# A minibinder against a Xanthomonadaceae antibiotic biosynthesis monooxygenase

The starting design is a 65-residue minibinder that lays two helices against its target, an antibiotic biosynthesis monooxygenase from Xanthomonadaceae. All structures and outcomes here are computed, and experiments could show otherwise.

Target sequence: MKLDDWFGGANIVEARAKIVAILTAKPGQARALEELLRGMVAPSRAEPGNLRWDIWQDSAEPGRFVLDELYRDQAAVAAHRGTAHFQHYLAVIDTLAQRQAHVVLPFVVADLVPAPSTREPKPGDAT

Starting design: QSELEKKLEFSKKMLKFFEDQIKNEGKKASKTALQFWKEEIAILKLLIKQLEELIKEEKEKEKKQ

Predicted structure:
Amino acid sequence: MKLDDWFGGANIVEARAKIVAILTAKPGQARALEELLRGMVAPSRAEPGNLRWDIWQDSAEPGRFVLDELYRDQAAVAAHRGTAHFQHYLAVIDTLAQRQAHVVLPFVVADLVPAPSTREPKPGDAT
Amino acid sequence: QSELEKKLEFSKKMLKFFEDQIKNEGKKASKTALQFWKEEIAILKLLIKQLEELIKEEKEKEKKQ
């Protein structure tokens, strides 16, 4: 098996690309972080390759936000990171938050159908 | 002309864009910005390689028809 075959049928060319980012505001910066993130919503959603750009807030930590981003493909992620609104985010984000982010691809999962013989044995089945 | 060829052209344009960001702004860039540019360059190089392979395979299939 060639190494290129290990990506589970999802290839980097055609697969959807998702970004999950966790942004934890530095002390005193939660409102500035919120304002930055709110300002990114409309321009990010207007990108031709963007399929989702949503902000979630941690239910216990009000200064922690989770970005839920979905793009048509990796080329669309590159386009996003080349935009003026991303450049602005990049210029200021380190002063506002600690961040953890991952660009991820679909992990292919097949639906499983249980085998017909997995029912409980009846008293006569084993003898 | 094909959708794969259009994506290849765009990906090469973006690769140049991020390489130019490092070249022109690298000394002034934050550690985070440099990390983003280097990551995108690595991803784009892989994407371009895969696109070139797929285009080659597509052209070979067309010859056999």

On the binder's first helix, Phe10, Met14, Phe17 and Phe18 cover a target helix whose small residues Ala75, Ala78, Ala79 and Gly82 leave room for large side chains. Binder Lys7 forms a salt bridge with target Asp73. The second helix runs from target Asp94 and Arg99, past Arg81, to a loop bearing Ile12 and Val13, where it presents several leucines.

Each mutant is compared with the baseline, the best design up to that point. Changes always refer to the binder.

## 1. p.Leu4Asn and p.Leu47Gln

Carrying p.Leu4Asn and p.Leu47Gln, the binder is predicted to bind far more weakly than the baseline. Position 4 hardly reaches the target with either side chain. Binder Leu47, however, nestles against target Ile12, Val13 and Ala75, and glutamine trades these for Gln74. Binder Lys7 also loses contact with target Ala75. A polar amide probably suits this hydrophobic patch poorly, though the pairing leaves each change's share uncertain.

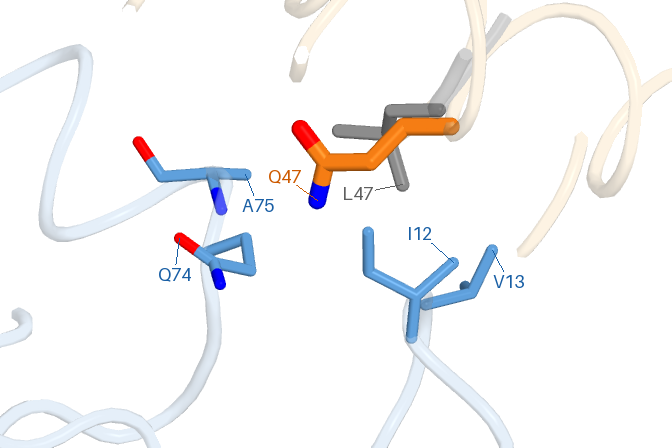
The p.Leu47Gln change beside target Ile12, Val13, Gln74 and Ala75, with the old side chain gray, the new one orange and target residues blue. In every panel, a dashed line is a polar contact in that particular model; the description keeps to bonds found in a majority of the models.

## 2. p.Phe18Leu and p.Ile43Phe

The mutant with p.Phe18Leu and p.Ile43Phe falls far short of the baseline in predicted binding. In the baseline, binder Phe18 lies against target Ala78 and Arg81, and binder Ile43 against target Gln74. The mutant cannot be placed reliably, so its contacts are unknown. Removing one ring may leave a gap, while adding the other may cause crowding.

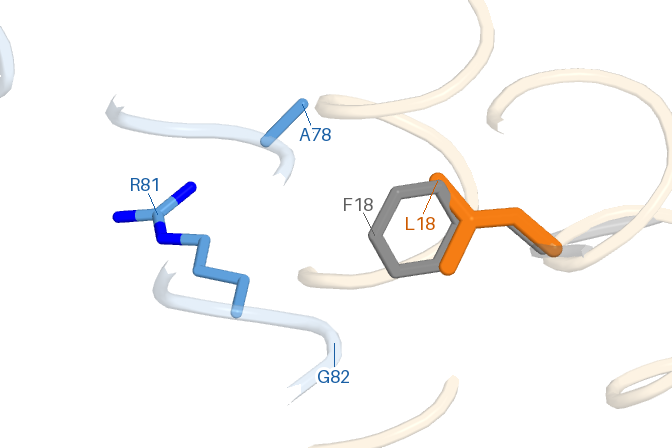
The p.Phe18Leu change, laid onto the earlier design's pose, with target Ala78, Arg81 and Gly82.

## 3. p.Phe18Tyr and p.Leu54Pro

Introduced into the baseline, p.Phe18Tyr and p.Leu54Pro severely impair modelled binding. Binder Tyr18 still meets target Arg81 and adds hydrogen bonds to the backbone of Ala78, Arg81 and Gly82. Binder Pro54 gives up the leucine's contact with target Val13. Proline lacks the backbone hydrogen a helix needs, so it may disrupt the second helix, but a cost from burying the tyrosine hydroxyl cannot be excluded.

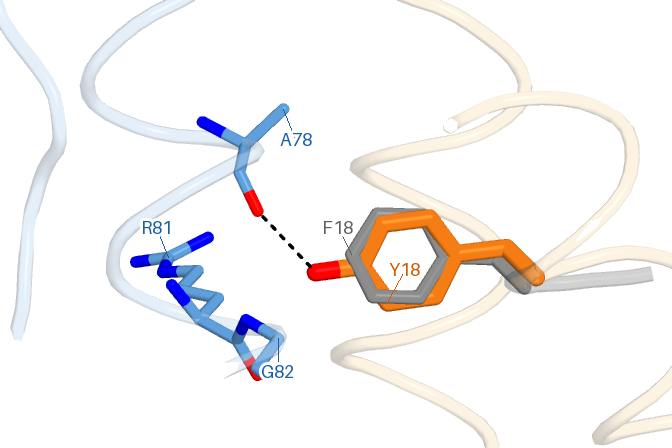
The p.Phe18Tyr change with target Ala78, Arg81 and Gly82.

## 4. p.Ile22Val

With p.Ile22Val, the binder is expected to bind about as well as the baseline. Neither side chain at this first-helix position keeps a lasting contact with the target, which probably explains why losing a methyl group matters little. The baseline keeps Ile22.

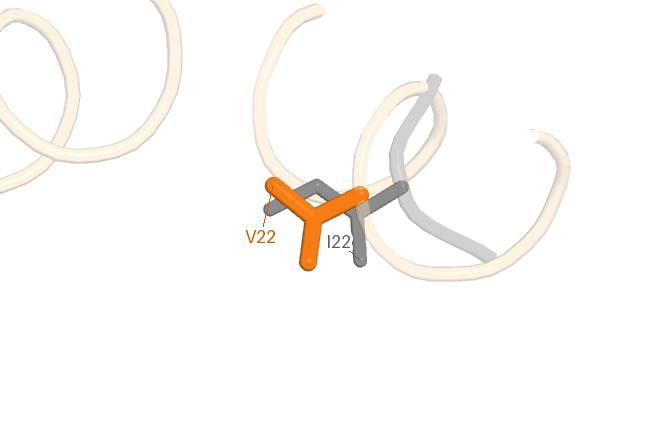
The p.Ile22Val change, with no target residue close enough to draw.

## 5. p.Thr32Ser and p.Glu40Ser

The mutant with p.Thr32Ser and p.Glu40Ser outperforms the baseline in predicted binding. Binder Thr32 touches target Asp94 and hydrogen-bonds to it. Ser32 keeps that bond, adds another through its backbone, and also contacts and hydrogen-bonds to target Arg99.

At binder position 40, glutamate's salt bridge with target Arg81 and its contact with Ala78 give way to a serine hydrogen bond to Arg81. Binder Ile43 now reaches target Val103 too. Smaller polar side chains may let the second helix settle closer, although neither change can be credited alone. Both enter the baseline.

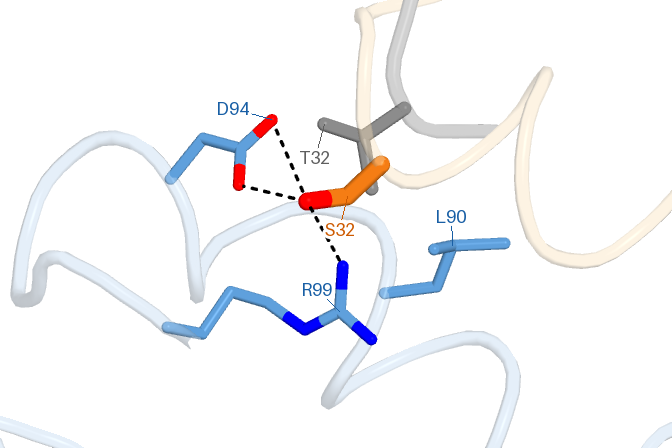
The p.Thr32Ser change with target Leu90, Asp94 and Arg99.

## 6. p.Lys7Glu

Swapped into the baseline, p.Lys7Glu sharply weakens computed binding. Binder Lys7 forms salt bridges with target Glu14 and Asp73 and a hydrogen bond to the backbone of Val13. Glutamate retains only the contact with target Ala75 and puts a negative charge near Asp73. Replacing attraction with repulsion at this acidic site is the likely cause.

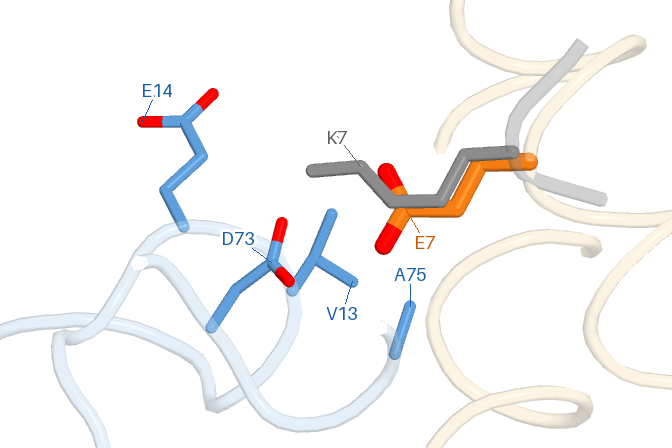
The p.Lys7Glu change with target Val13, Glu14, Asp73 and Ala75.

## 7. p.Ala33Gly and p.Leu47Val

Carrying p.Ala33Gly and p.Leu47Val, the binder is predicted to be much like the baseline. Binder Gly33 only grazes target Leu90, where alanine rests against it. Binder Val47 keeps target Ile12 and Gln74 but loses Val13 and Ala75, and binder Lys7 drops its hydrogen bond to the target backbone. The contacts do not explain why these losses cost so little, though valine does preserve the site's hydrophobic character. Neither change is kept.

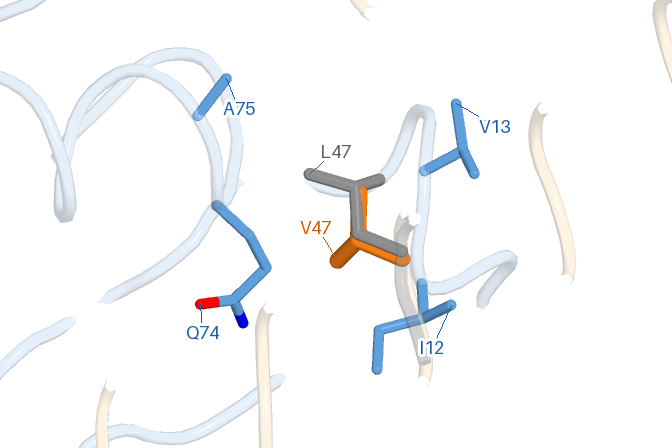
The p.Leu47Val change with target Ile12, Val13, Gln74 and Ala75.

## 8. p.Phe18Leu and p.Leu47Ile

The mutant with p.Phe18Leu and p.Leu47Ile badly underperforms the baseline in modelled binding. No dependable arrangement on the target emerges, so new contacts cannot be read. Because valine, branched like isoleucine, is tolerated at binder position 47 in mutant 7, suspicion falls on removing the Phe18 ring from target Ala78 and Arg81. Mutant 2 shares that change and fares similarly, but neither isolates it.

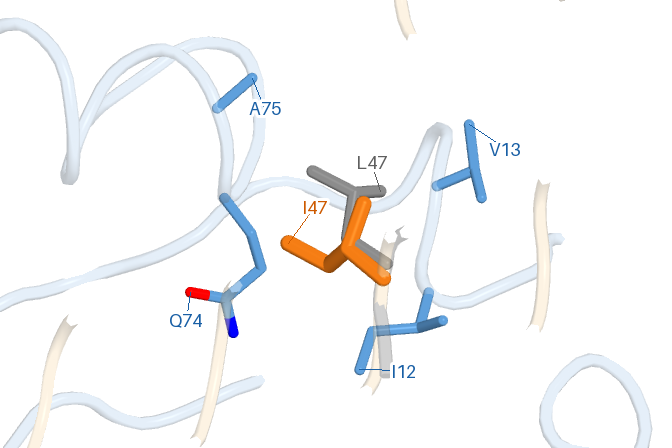
The p.Leu47Ile change with target Ile12, Val13, Gln74 and Ala75.

## 9. p.Ser32Val

Placed in the baseline, p.Ser32Val reduces predicted binding. Binder Val32 still touches target Asp94, but the serine's hydrogen bonds to Asp94 and Arg99 disappear, as does the contact between binder Ile43 and target Val103. Serine and threonine both offer these charged surroundings a hydroxyl, and its absence probably accounts for the decline.

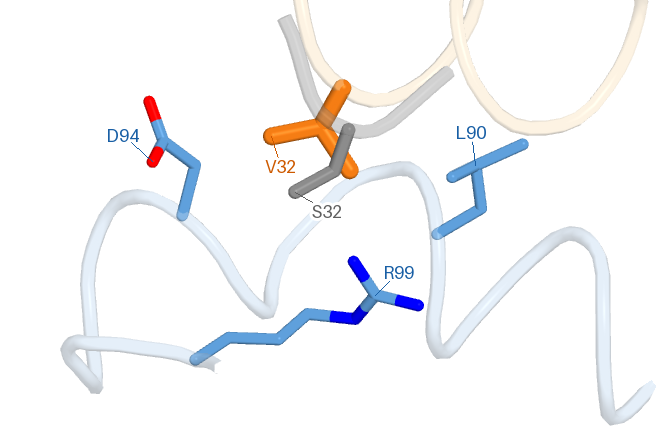
The p.Ser32Val change with target Leu90, Asp94 and Arg99.

## 10. p.Ile43Ala and p.Leu46Val

With p.Ile43Ala and p.Leu46Val, the binder is expected to be far weaker than the baseline. Binder Ile43 spans target Gln74 and Val103, whereas alanine only brushes Gln74. Binder position 46 slips from firm to marginal contact with target Ile12, and the salt bridge between binder Glu39 and target Arg81 is lost. Shortening side chains on adjacent turns may leave this stretch underfilled, with alanine the more drastic truncation.

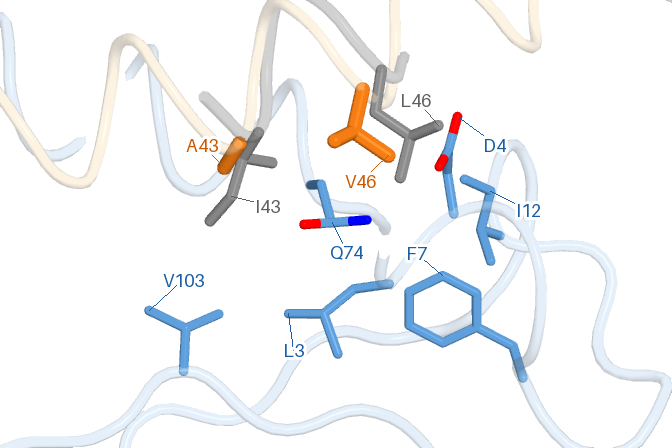
The p.Leu46Val and p.Ile43Ala changes with target Leu3, Asp4, Phe7, Ile12, Gln74 and Val103.

## 11. p.Phe18Trp and p.Ser40Gln

The mutant with p.Phe18Trp and p.Ser40Gln trails the baseline by a wide margin in computed binding. Its position on the target is uncertain. Both changes enlarge binder residues that meet target Arg81, so crowding is plausible. Glutamine is about the size of the starting Glu40, which makes tryptophan the likelier misfit, though this remains an inference.

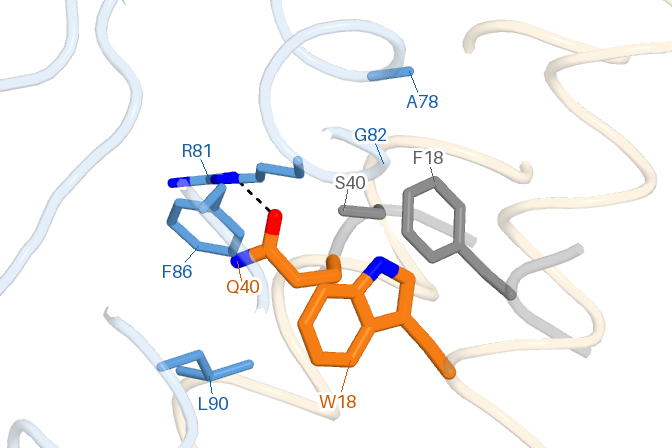
The p.Phe18Trp and p.Ser40Gln changes with target Ala78, Arg81, Gly82, Phe86 and Leu90.

## 12. p.Leu47Trp and p.Gln50Ile

Added to the baseline, p.Leu47Trp and p.Gln50Ile greatly diminish predicted binding. Again the complex is too uncertain to yield contacts. Tryptophan may be too large for the space binder Leu47 fills among target Ile12, Val13, Gln74 and Ala75. Isoleucine, meanwhile, cannot reproduce the hydrogen bond from binder Gln50 to the backbone of target Ile12. Either could contribute.

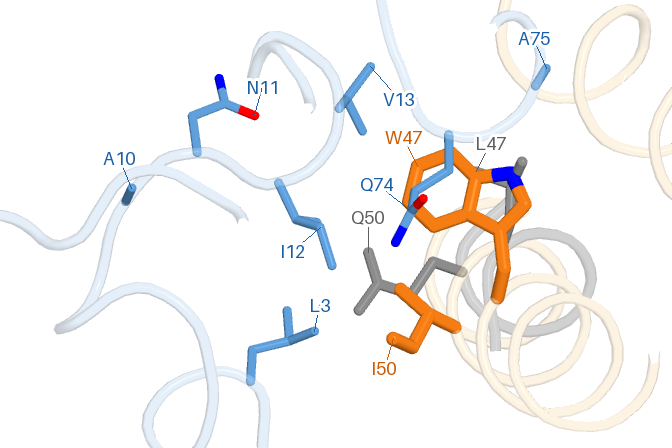
The p.Leu47Trp and p.Gln50Ile changes with target Leu3, Ala10, Asn11, Ile12, Val13, Gln74 and Ala75.

## 13. p.Leu46Val and p.Ile55Val

Carrying p.Leu46Val and p.Ile55Val, the binder is predicted to be stronger than the baseline. Binder Val46 keeps target Ile12 and adds target Phe7, which binder Ile43 now touches as well. Binder Gln50 gains contact with target Asn11 and a hydrogen bond to the backbone of Ala10. Position 55 stays clear of the target throughout.

The new contacts cluster around Val46, suggesting a better fit there, although an indirect effect of Val55 is possible. The result also points to Ala43 as the main liability in mutant 10. Both valines join the baseline.

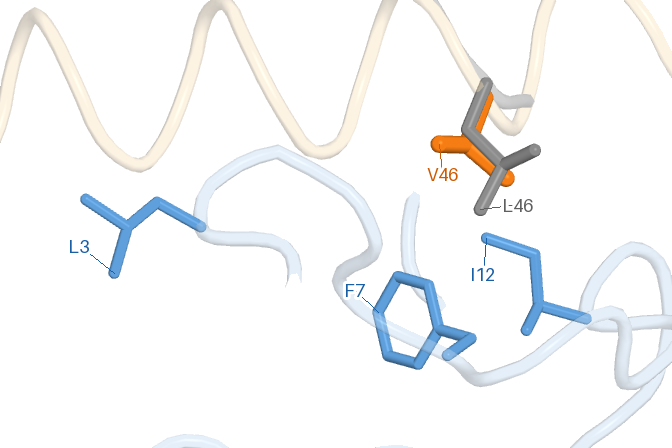
The p.Leu46Val change with target Leu3, Phe7 and Ile12.

## 14. p.Phe36Thr

The p.Phe36Thr mutant surpasses the baseline in modelled binding. Binder Phe36 lies among target Arg81, Phe86, Tyr89, Leu90 and Arg99. Threonine gives up Tyr89 but still touches Arg81, Phe86 and Leu90, and it hydrogen-bonds to Arg99. Binder Ser32 and Gln35 lose their own hydrogen bonds to that arginine, though Ser32 rests against it, and binder Ile43 leaves target Phe7.

Threonine probably suits this mixed surface because it offers a methyl group to the hydrophobic residues and a hydroxyl to the arginine, with little bulk. It is carried into the baseline.

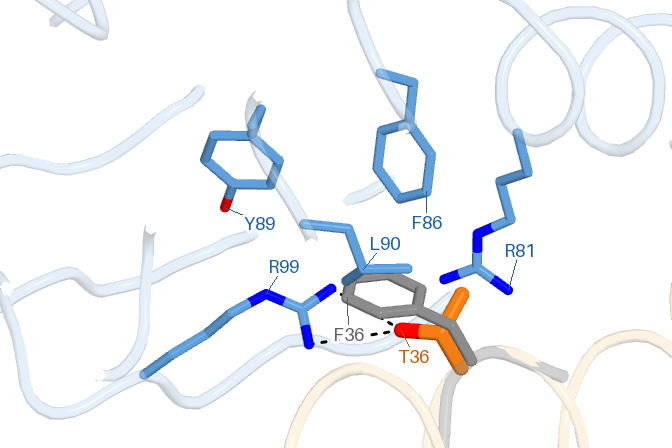
The p.Phe36Thr change with target Arg81, Phe86, Tyr89, Leu90 and Arg99.

## 15. p.Gln35Glu

Swapped into the baseline, p.Gln35Glu leaves predicted binding essentially unaltered. Binder Gln35 only skims target Arg99 and Ala101, and glutamate forms no stable contact despite the nearby positive charge. Binder Trp37 picks up target Phe86, without evident benefit. Position 35 appears peripheral in this design, and glutamine stays.

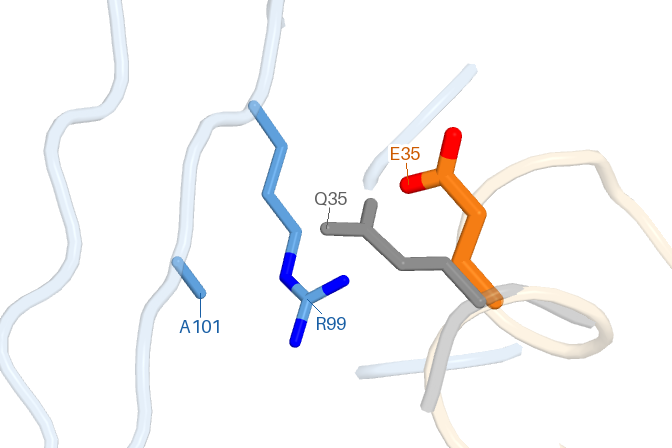
The p.Gln35Glu change with target Arg99 and Ala101.

## 16. p.Thr36Tyr

With p.Thr36Tyr, the binder is expected to be weaker than the baseline. Binder Tyr36 recovers the phenylalanine's broad contacts and hydrogen-bonds to target Tyr89, while binder Ser32 and Gln35 again bond to target Arg99. However, the threonine's bond to Arg99 is gone, and binder Ser30 and Lys31 lose their hold on target Asp94. Both aromatic residues do less well than threonine, perhaps because a ring hinders the start of the second helix from seating against Asp94.

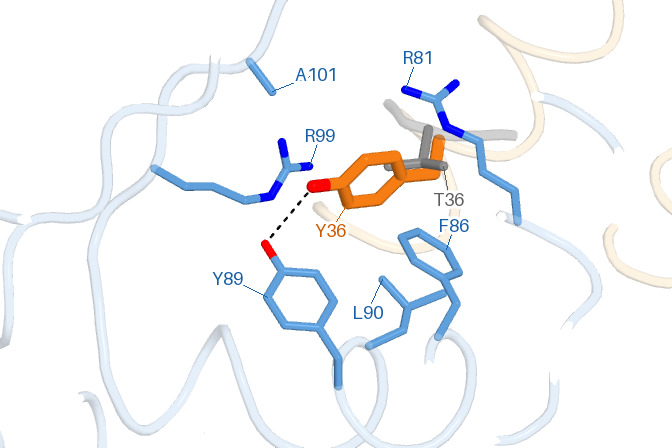
The p.Thr36Tyr change with target Arg81, Phe86, Tyr89, Leu90, Arg99 and Ala101.

## 17. p.Lys49Tyr

The p.Lys49Tyr mutant roughly matches the baseline in computed binding. Binder Lys49 forms a salt bridge with target Asp4, and tyrosine replaces it with no persistent contact. This charge pair may contribute little because it lies toward the interface's edge, where water competes for both partners. Lysine is retained.

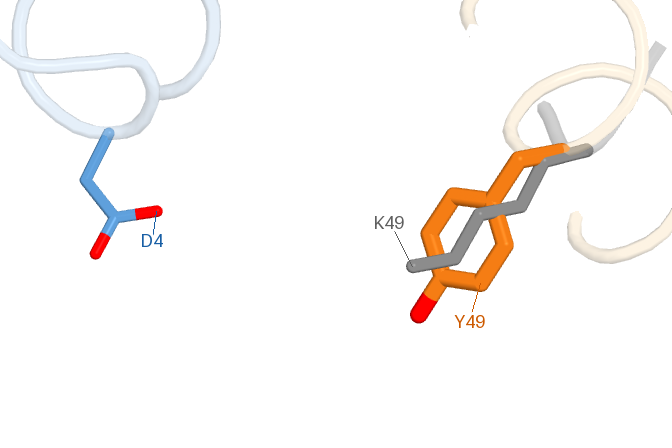
The p.Lys49Tyr change with target Asp4.

## 18. p.Ala42Arg

Introduced into the baseline, p.Ala42Arg makes little difference to predicted binding. Neither side chain at binder position 42 consistently engages the target, so the arginine probably extends into solvent. Binder Leu47 loses target Ala75 at no apparent cost. The baseline keeps alanine.

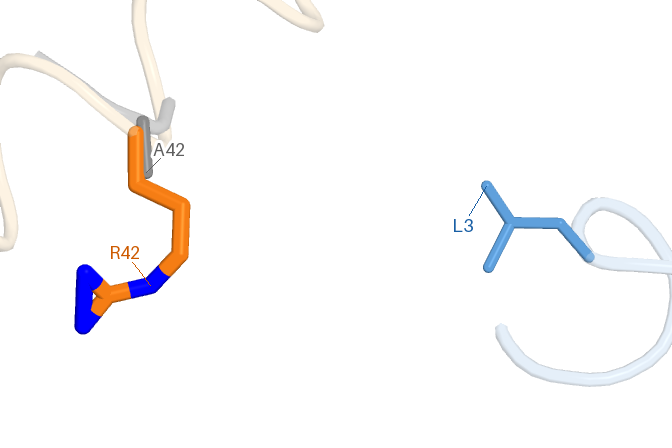
The p.Ala42Arg change with target Leu3.

## The final design

The best design is mutant 14, which carries p.Thr32Ser, p.Phe36Thr, p.Glu40Ser, p.Leu46Val and p.Ile55Val. It is predicted to bind far better than the starting design, and its interface is modelled with confidence.

Final design: QSELEKKLEFSKKMLKFFEDQIKNEGKKASKSALQTWKESIAILKVLIKQLEELVKEEKEKEKKQ

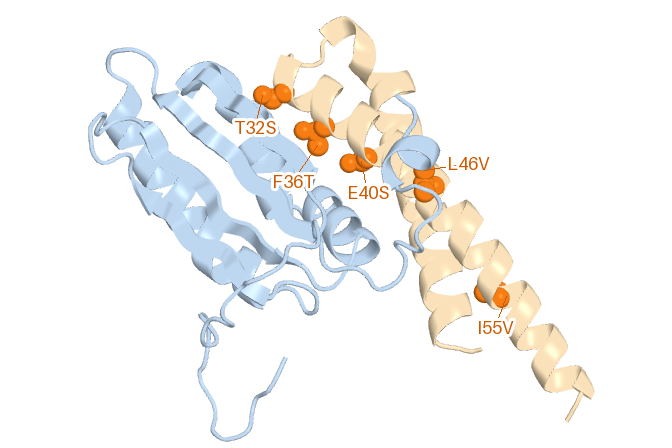
The whole final complex, with the target pale blue, the binder pale orange and the side chains that differ from the start as orange spheres.

## What this target wants

On the binder's first helix, the predictions favor a positive charge at position 7, facing target Asp73, and phenylalanine at 18, against target Ala78 and Arg81. Every mutant altering Phe18 does much worse, although each also has a second change. Binder Phe10, Met14 and Phe17 cover the same target helix but remain untested.

Early in the second helix, the predictions favor small hydroxyl-bearing residues: Ser32 at target Asp94, Thr36 between target Arg99 and the Phe86 and Leu90 patch, and Ser40 at target Arg81. The evidence is most direct at 32 and 36. Farther along, they favor aliphatic side chains: Ile43 against target Gln74 and Val103, Val46 beside target Leu3, and leucine or valine at 47 by the target's Ile12 and Val13 loop. Binder Gln50, Leu51 and Leu54 complete the cover of that loop, while positions 22, 35, 42 and 49 tolerate the changes tried.

The predictions argue against a negative charge at binder position 7, valine at 32 and aromatic rings at 36. Less certainly, since these come from paired changes, they disfavor alanine or phenylalanine at 43, polar or very large residues at 47, and proline within the second helix.